The target is a DsbA family protein from Klebsiella, one of a family known for helping other proteins form disulfide bonds.

Its sequence, which may cover just one domain, is: MHSTVKQPPPLVEFFSFYCGPCYAFAERINVDTAIRKRLPDDMKLEKYHVSQMGPLGPALTEAWAVAQYAGVDGKVEKLLFEGLQVKRDIKTAADIVMVFNQLGITSEKYAEMQSNFMVKALIARQDNLVEK

The starting design is a 64-residue minibinder: DIEEVEFEGENLTEEEAREIIVNVVEEKIEEARRKGYSELELEPPEFERLSPTTLRVRLRFRFV

Computed backbone of the complex, before any changes:
């Protein structure tokens, strides 16, 4: 993919929904919001999920990609952090999909997005960046 | 290139912690731009409880 504009360096933030300090950054003390306000106009904050933490790591990396594709990443982020770290009621991949169900995304629609080329590319991008 | 920044504080407020973190990130952004790196990566942050009232924060940056 080639852009006609020179790409400024992104700020890339790696996180996991299992990571307590990541939850603090994103939701409790709003570090991400403050960072976005301080970024130069030509620079963007990109957030990528790491799969190596916790038993649902890879499923959560997929869920993050789906959330970004569907434009619901802000809502999903909050619900997944809460479900994993506060309520502790997310134990399986199906429980992750139920979070999307709460937002009106059916399990059938979620499955369709799982196979979407753009979602697969987002998953691969996250995994590739982490492996480096 | 990897750079690590640590700070700690006794009874640090959320606002104080946020401001310190954001200032550090801004400094590293300026460094990355000045030195011509293609991206700045921030690894998941680490918190370490040193005592009931003292928390250490560790931020690890990778310049790419």
């Amino acid at each position: 993919m080639h852009s006609t504009v020179k790409q400024p360096p992104p700020l890339v933030e790696f996180f996991s929904f299992y990571c307590g300090p990541c939850y603090a950054f994103a939701e409790r003390i709003n570090v991400d919001t403050a960072i976005r306000k301080r970024l130069p106009d030509d620079m963007k904050l990109e957030k990528y999920h790491v799969s190596q933490m916790g038993p649902l790591g890879p499923a959560l990396t997929e869920a993050w990609a789906v959330a970004q594709y569907a434009g619901v990443d802000g809502k999903v982020e909050k619900l997944l952090f809460e479900g994993l770290q506060v309520k502790r009621d997310i134990k399986t991949a199906a429980d992750i999909v139920m979070v999307f169900n709460q937002l009106g995304i059916t399990s059938e629609k979620y499955a369709e997005m799982q196979s979407n080329f753009m979602v697969k590319a987002l998953i691969a991008r996250q995994d590739n960046l982490v492996e480096k | 290139d990897i750079e690590e920044v640590e700070f700690e504080g006794e009874n640090l407020t959320e606002e104080e912690a946020r401001e310190i973190i954001v200032n550090v990130v801004e400094e590293k952004i300026e460094e990355a731009r000045r030195k011509g790196y293609s991206e700045l990566e921030l690894e998941p942050p680490e918190f370490e409880r040193l005592s009931p009232t003292t928390l250490r924060v560790r931020l690890r940056f990778r310049f790419v």

The site on the target includes a strand running from L11 to F15, a helical surface bearing P21, F25, I29, V31, I35 and R38, and a patch around L129 and E131. The binder's second strand pairs with the target strand through the backbones of binder L40 and L42. Its helix lies along the helical surface, while binder P44, P45 and F47 cover target F14, P21, A24 and F25.

All the complexes here are modeled, and every binding outcome is a prediction drawn from them rather than a measurement. Each mutant is made from the template, meaning the best design so far, and compared with it. Substitutions are always in the binder, and from here on residues belong to the binder unless marked as the target's.

Is the mutant with E14→D and I29→V worse at binding than the starting design?

No, it is predicted to be about equivalent, so the starting design remains the template. Both side chains lose a carbon but keep their character. D14 still rests against target I29, and V29 keeps the contact with target M43 while also meeting target L39.

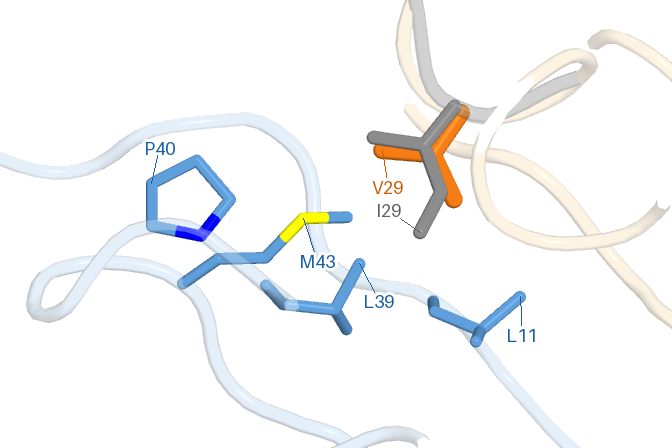
I29→V is shown with the old side chain in gray, the new one in orange, and target L11, L39, P40 and M43 in blue. In every panel, a dashed line is a polar contact in that particular model; the text follows the consensus of the predictions, so the two can differ.

Would ordering E14→L, L40→V and L42→S give me a better binder?

No, a worse one is predicted, and the template stays. L14 and V40 keep their predecessors' contacts, and S42 retains its backbone hydrogen bonds while touching target E13. Elsewhere the contacts shift, with I21 leaving target V31, for example. Since the strands remain paired, the cost may lie in shrinking two leucines, though no substitution is tested alone.

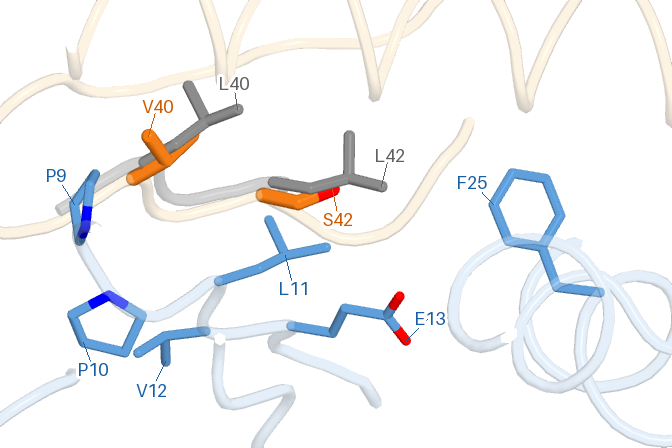
L40→V and L42→S are shown beside target P10, L11, V12 and E13.

Does the mutant with E39→L, E43→L and T54→I bind more tightly than the template?

No, predicted binding is essentially unchanged, and none of these is kept. L39 adds target V12 to its contact with target P10, and L43 settles against target F14, which the glutamate only grazes. However, E41 loses target V12, perhaps offsetting the gains. Position 54 has no lasting contact with the target in either form.

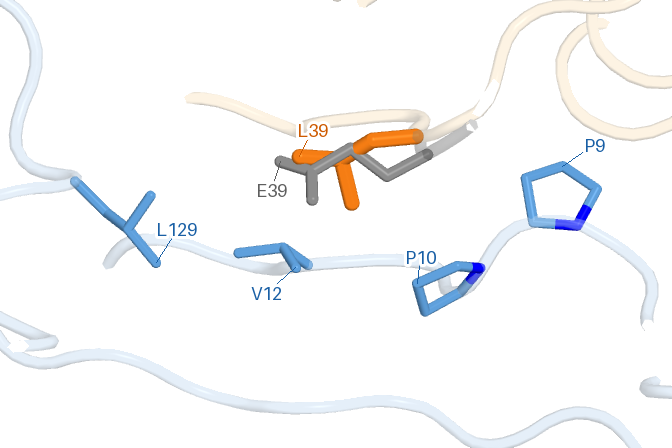
E39→L is shown near target P10, V12 and L129.

Is E41→I an upgrade?

Yes, a predicted upgrade, and this mutant becomes the template. The glutamate lies against target V12 and F14, an oily setting for a charged residue. Isoleucine keeps both contacts and reaches target L129, so its nonpolar, strand-favoring side chain probably suits this patch better. Elsewhere, E14 meets target R28 and R60 gains a salt bridge to target E131, although E43 also comes close to that like charge.

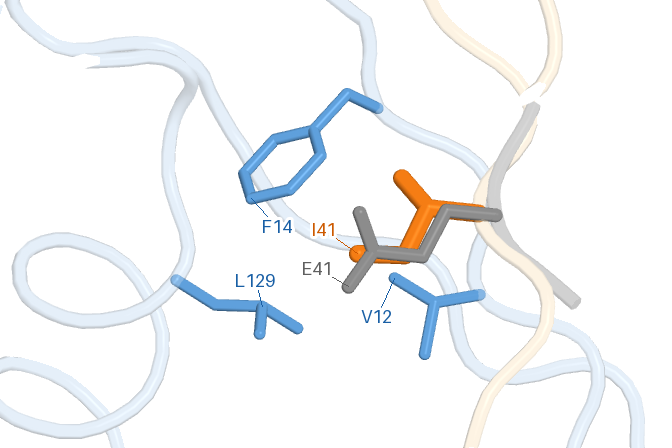
E41→I is shown with target V12, F14 and L129.

Is this binder improved by I41→L?

It appears not; predicted binding worsens, so I41 stays. Leucine still touches target V12 and F14 but misses target L129. The R60 salt bridge to target E131 also goes, as does a hydrogen bond from R62 to the backbone of target L129. Leucine and isoleucine are isomers, which suggests that where the side chain branches matters here as well as its oiliness.

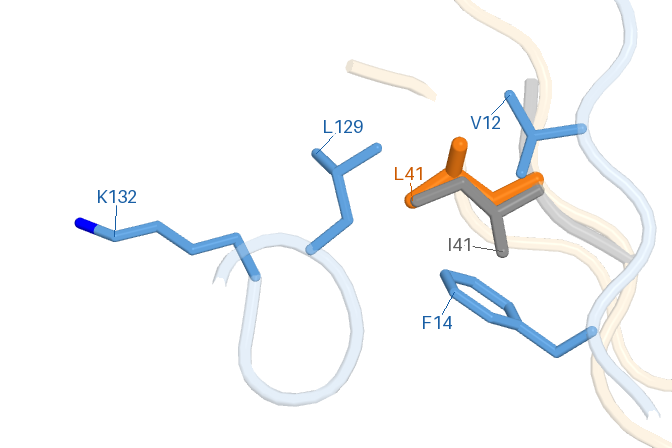
I41→L is shown among target V12, F14, L129 and K132.

Do R18→I and I21→L leave binding intact?

No, they are predicted to impair it, and both are dropped. R18 hydrogen-bonds to the backbone of target I29 and lies across target V31 and A34, whereas I18 merely touches target I29. L21 adds target I35 to its neighbors, but V25 loses that same contact. Either the missing hydrogen bond or crowding along the helix could be responsible.

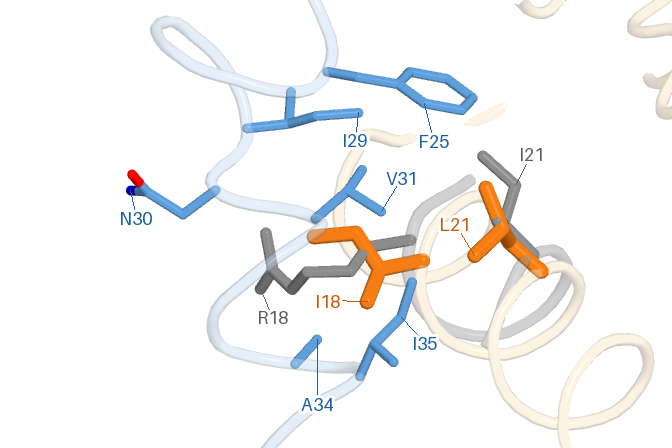
R18→I and I21→L are shown facing target F25, I29, V31, A34 and I35.

Is the E43→R mutant worse at binding than the template?

Yes, it is predicted to be worse, so E43 remains. Reversing a negative charge near target E131 looks helpful on paper, but the arginine forms no salt bridge there and only brushes target F14. R60 loses its bridge to target E131 and I41 loses target L129, while R62 picks up target K132. The added positive charge may unsettle an area already served by arginines.

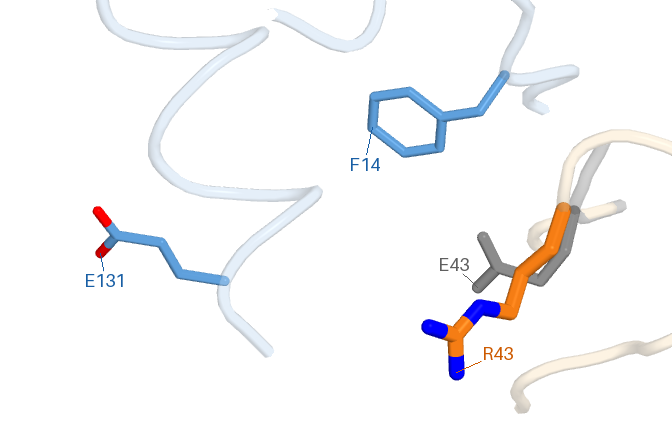
E43→R is shown with target F14 and E131.

Would ordering I2→R and E14→D give me a better binder than I have now?

Yes, a better binder is predicted, and both substitutions enter the template. I2 has no stable hold on the target, whereas R2 forms a salt bridge with target E131. D14 does what E14 does in the template, touching target R28 and I29 and pairing with the arginine's charge. The new bridge is the likelier explanation, but this mutant does not isolate it.

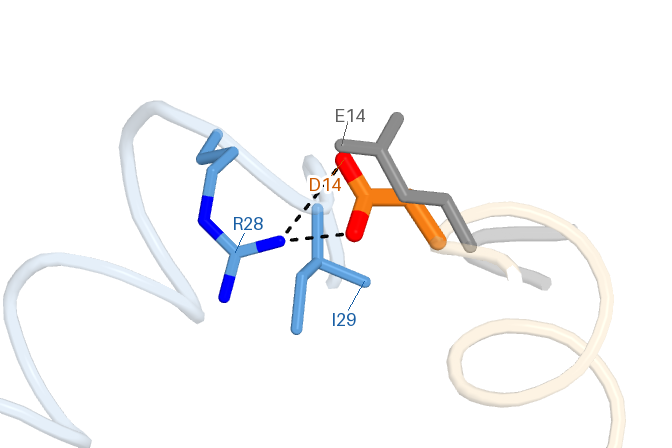
E14→D is shown next to target R28 and I29.

With R2→H, I29→F and E43→W, does the binder hold the target more tightly?

No, modeled binding is weaker, and the template stands. F29 spreads beyond target P40 and M43 to target P8, P9 and L39, and W43 trades a like-charge encounter for contact with target F14 and V130. Yet H2 loses the salt bridge to target E131, and R33 parts from target P40 and D42. Those losses may outweigh the added aromatic surface.

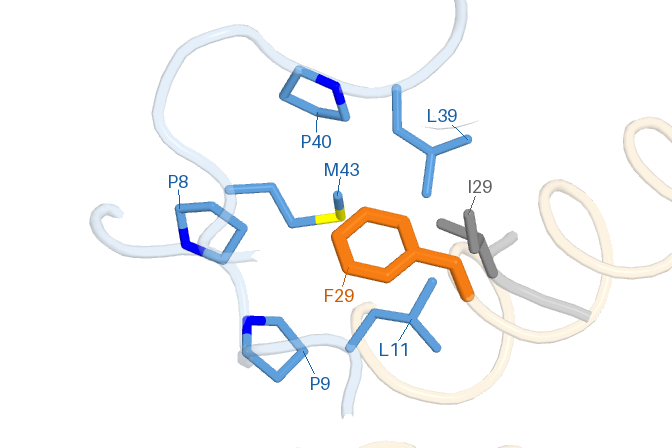
I29→F is shown among target P8, P9, L39, P40 and M43.

Is the combination of D14→Q, V22→W and R62→F an upgrade?

No, it is a large predicted downgrade and is discarded. Q14 gives up the salt bridge to target R28. F62 touches target K132 but cannot replace the arginine's bonds to target L129 and E131. W22 contacts target I35 in place of target A34 and still meets target R38, which loses its bonds to the binder's N23 and E26, possibly through crowding. With polar contacts failing in several places, the blame cannot be assigned to one substitution.

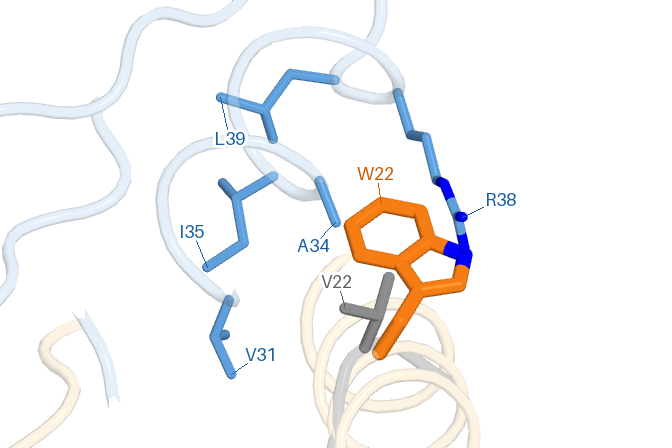
V22→W is shown against target A34, I35 and R38.

Is this binder improved by E19→D, V25→D and L40→V?

It appears not; predicted binding worsens greatly, and the template is kept. The shorter D19 no longer reaches target R38. D25 replaces a nonpolar contact on target I35 with a charge that just skims target V31 and I35, probably a costly place for a carboxylate. V40 preserves the strand pairing and the contact with target L11, though it could still contribute to the loss.

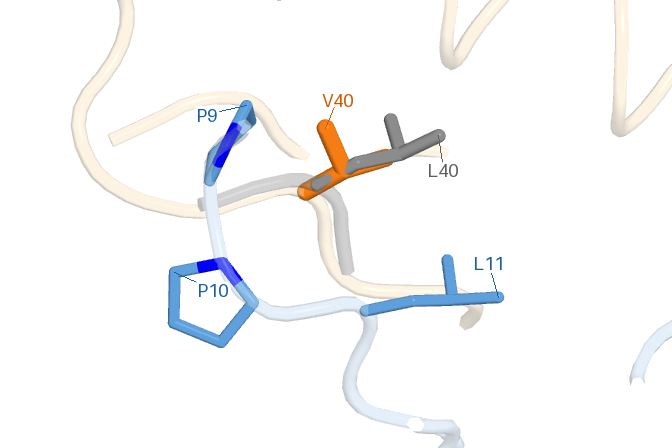
L40→V is shown alongside target P9, P10 and L11.

Do A17→I, I21→V and E39→V leave binding intact?

Yes, and they are predicted to improve it, so all three join the template. I17 reaches target I29, where alanine makes no consistent contact. The smaller V21 still meets target F25 and V31, and V39 holds target P10 while taking over target V12 from I41. Fuller nonpolar coverage plausibly explains the gain, but each substitution's share is unknown.

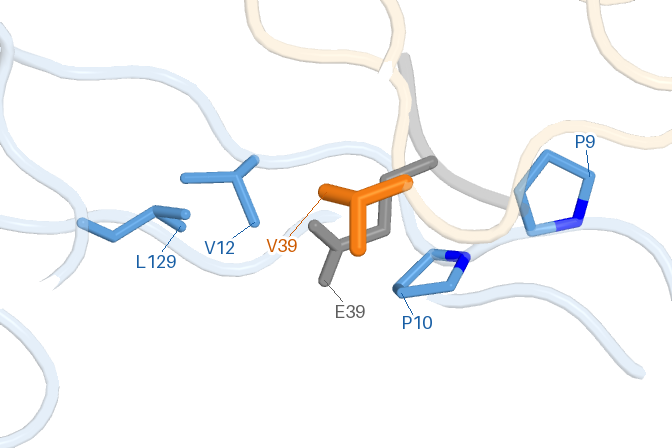
E39→V is shown near target P10, V12 and L129.

Is the mutant with P44→F, P45→I and R62→Y worse at binding than the template?

Yes, it is predicted to be far worse, and it is set aside. The prolines together fit against target F14, P21, C22 and F25. F44 instead meets target E13, P21, F25 and V31, while I45 scarcely reaches target P21, suggesting that the loop changes shape without its rigid residues. Y62 also loses the bonds to target L129 and E131, and R2 loses its salt bridge, so either region could account for the drop.

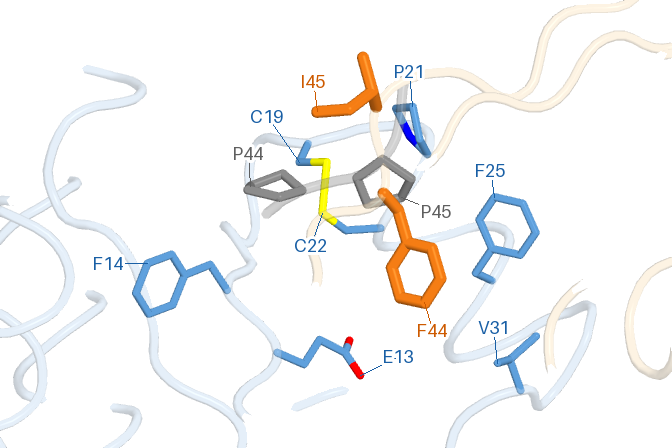
P44→F and P45→I are shown with target F14, P21, C22 and F25.

Would ordering E19→W, E26→H and R33→I give me a better binder?

No, an equivalent one is expected, so nothing is carried forward. W19 and H26 both give up salt bridges to target R38, and position 33 switches from target P40 to target P8. The contacts do not explain why losing those bridges costs so little.

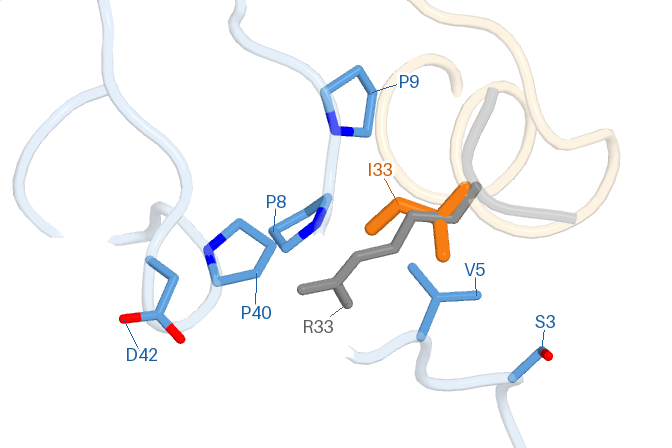
R33→I is shown near target P8, P9, P40 and D42.

Does the R33→M mutant bind more tightly than the template?

No, computed binding is essentially unchanged, and R33 stays. Methionine leans on target P8, whereas arginine leans on target P40. One proline contact seems about as useful as the other, and the positive charge appears dispensable in this template.

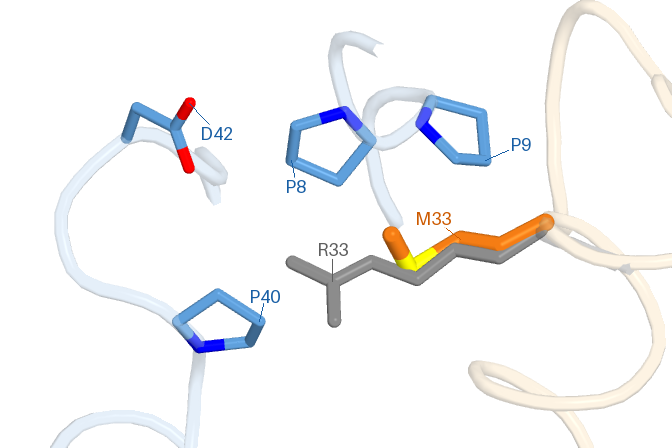
R33→M is shown with target P8, P9, P40 and D42.

Is the combination of R2→K, R33→P and L59→F an upgrade?

No, it is a predicted downgrade, and the template holds. K2 keeps the positive charge but not the salt bridge to target E131, and R62 loses its bridge there too. F59 lacks the leucine's contact with target F25. P33 exchanges target P40 for a backbone hydrogen bond to target K6, but proline can also strain a helix. Any of these changes might contribute.

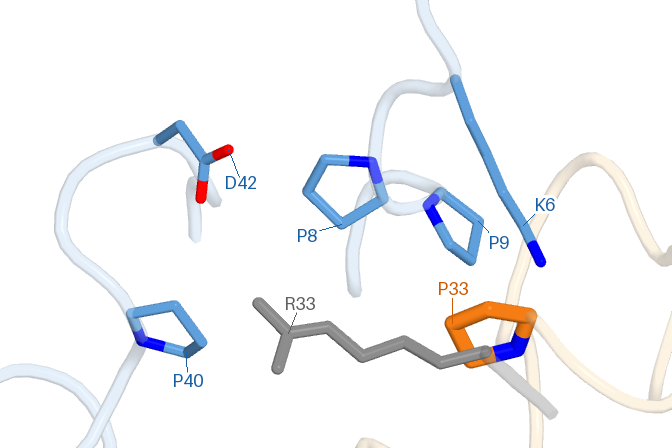
R33→P is shown near target K6, P8 and P40.

Is this binder improved by I29→M?

It appears not; predicted binding hardly changes, so the binder keeps I29. Both side chains rest against target M43, which seems to accept either a branched or a flexible nonpolar partner. V39 loses touch with target P10 at no evident cost.

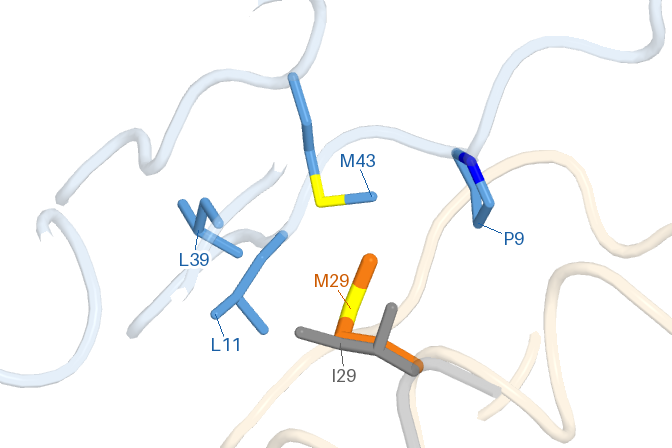
I29→M is shown among target P9, L11, L39 and M43.

Does L42→K leave binding intact?

Yes, it is predicted to be essentially untouched, and the template retains L42. Lysine preserves the backbone hydrogen bonds to target V12 and F14, adds a salt bridge to target E13 and reaches target F25. These gains may only repay the cost of drawing a charged group away from water.

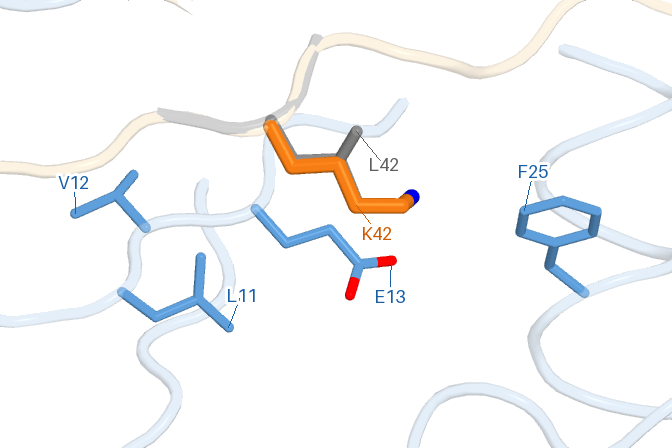
L42→K is shown beside target L11, V12, E13 and F25.

The best design overall is the template that carries I2→R, E14→D, A17→I, I21→V, E39→V and E41→I. It is predicted to bind far better than the starting design, and its interface is modeled with confidence.

Its sequence is: DREEVEFEGENLTDEEIREIVVNVVEEKIEEARRKGYSVLILEPPEFERLSPTTLRVRLRFRFV

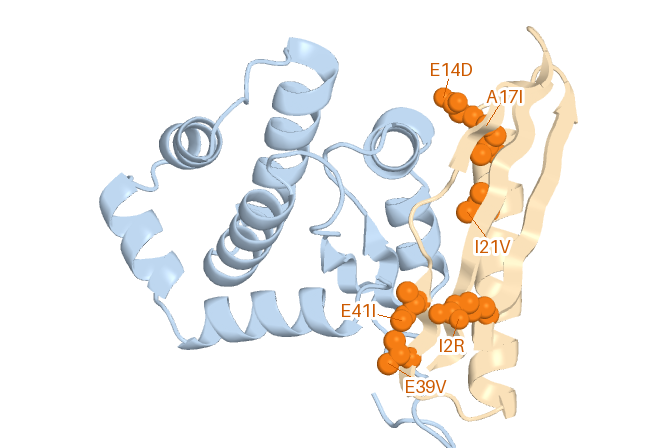
The whole final complex is shown with the target in pale blue, the binder in pale orange, and the side chains that differ from the start as orange spheres.

What, then, does this target want from a binder?

The predictions favor a strand that pairs with the target through the backbone at positions 40 and 42, with nonpolar side chains alongside. The clearest preference is at 41, where isoleucine spans target F14 and L129 and outperforms both glutamate and leucine. Valine fits at 39, and leucine or lysine at 42. Shorter residues at 40 and 42 appear only in mutants predicted to be weaker.

Along the helix, the favored design sets I17, V21, V22 and V25 against the target's nonpolar surface from F25 to I35. These are edged by an acid at 14 for target R28 and by R18 for the backbone of target I29. P44, P45, F47 and L59 cover the area around target P21 and F25, while R2 and R62 pair with target E131. These preferences are less certain, since they rest on modeled contacts and combined substitutions.

Positions 29 and 33 tolerate moderate nonpolar replacements, and the salt bridges from 19 and 26 seem expendable in at least one combination. The predictions argue against arginine at 43 and, more tentatively, against a charge at 25, a bulky ring at 22, replacing the loop prolines, or giving up the arginines that engage target E131.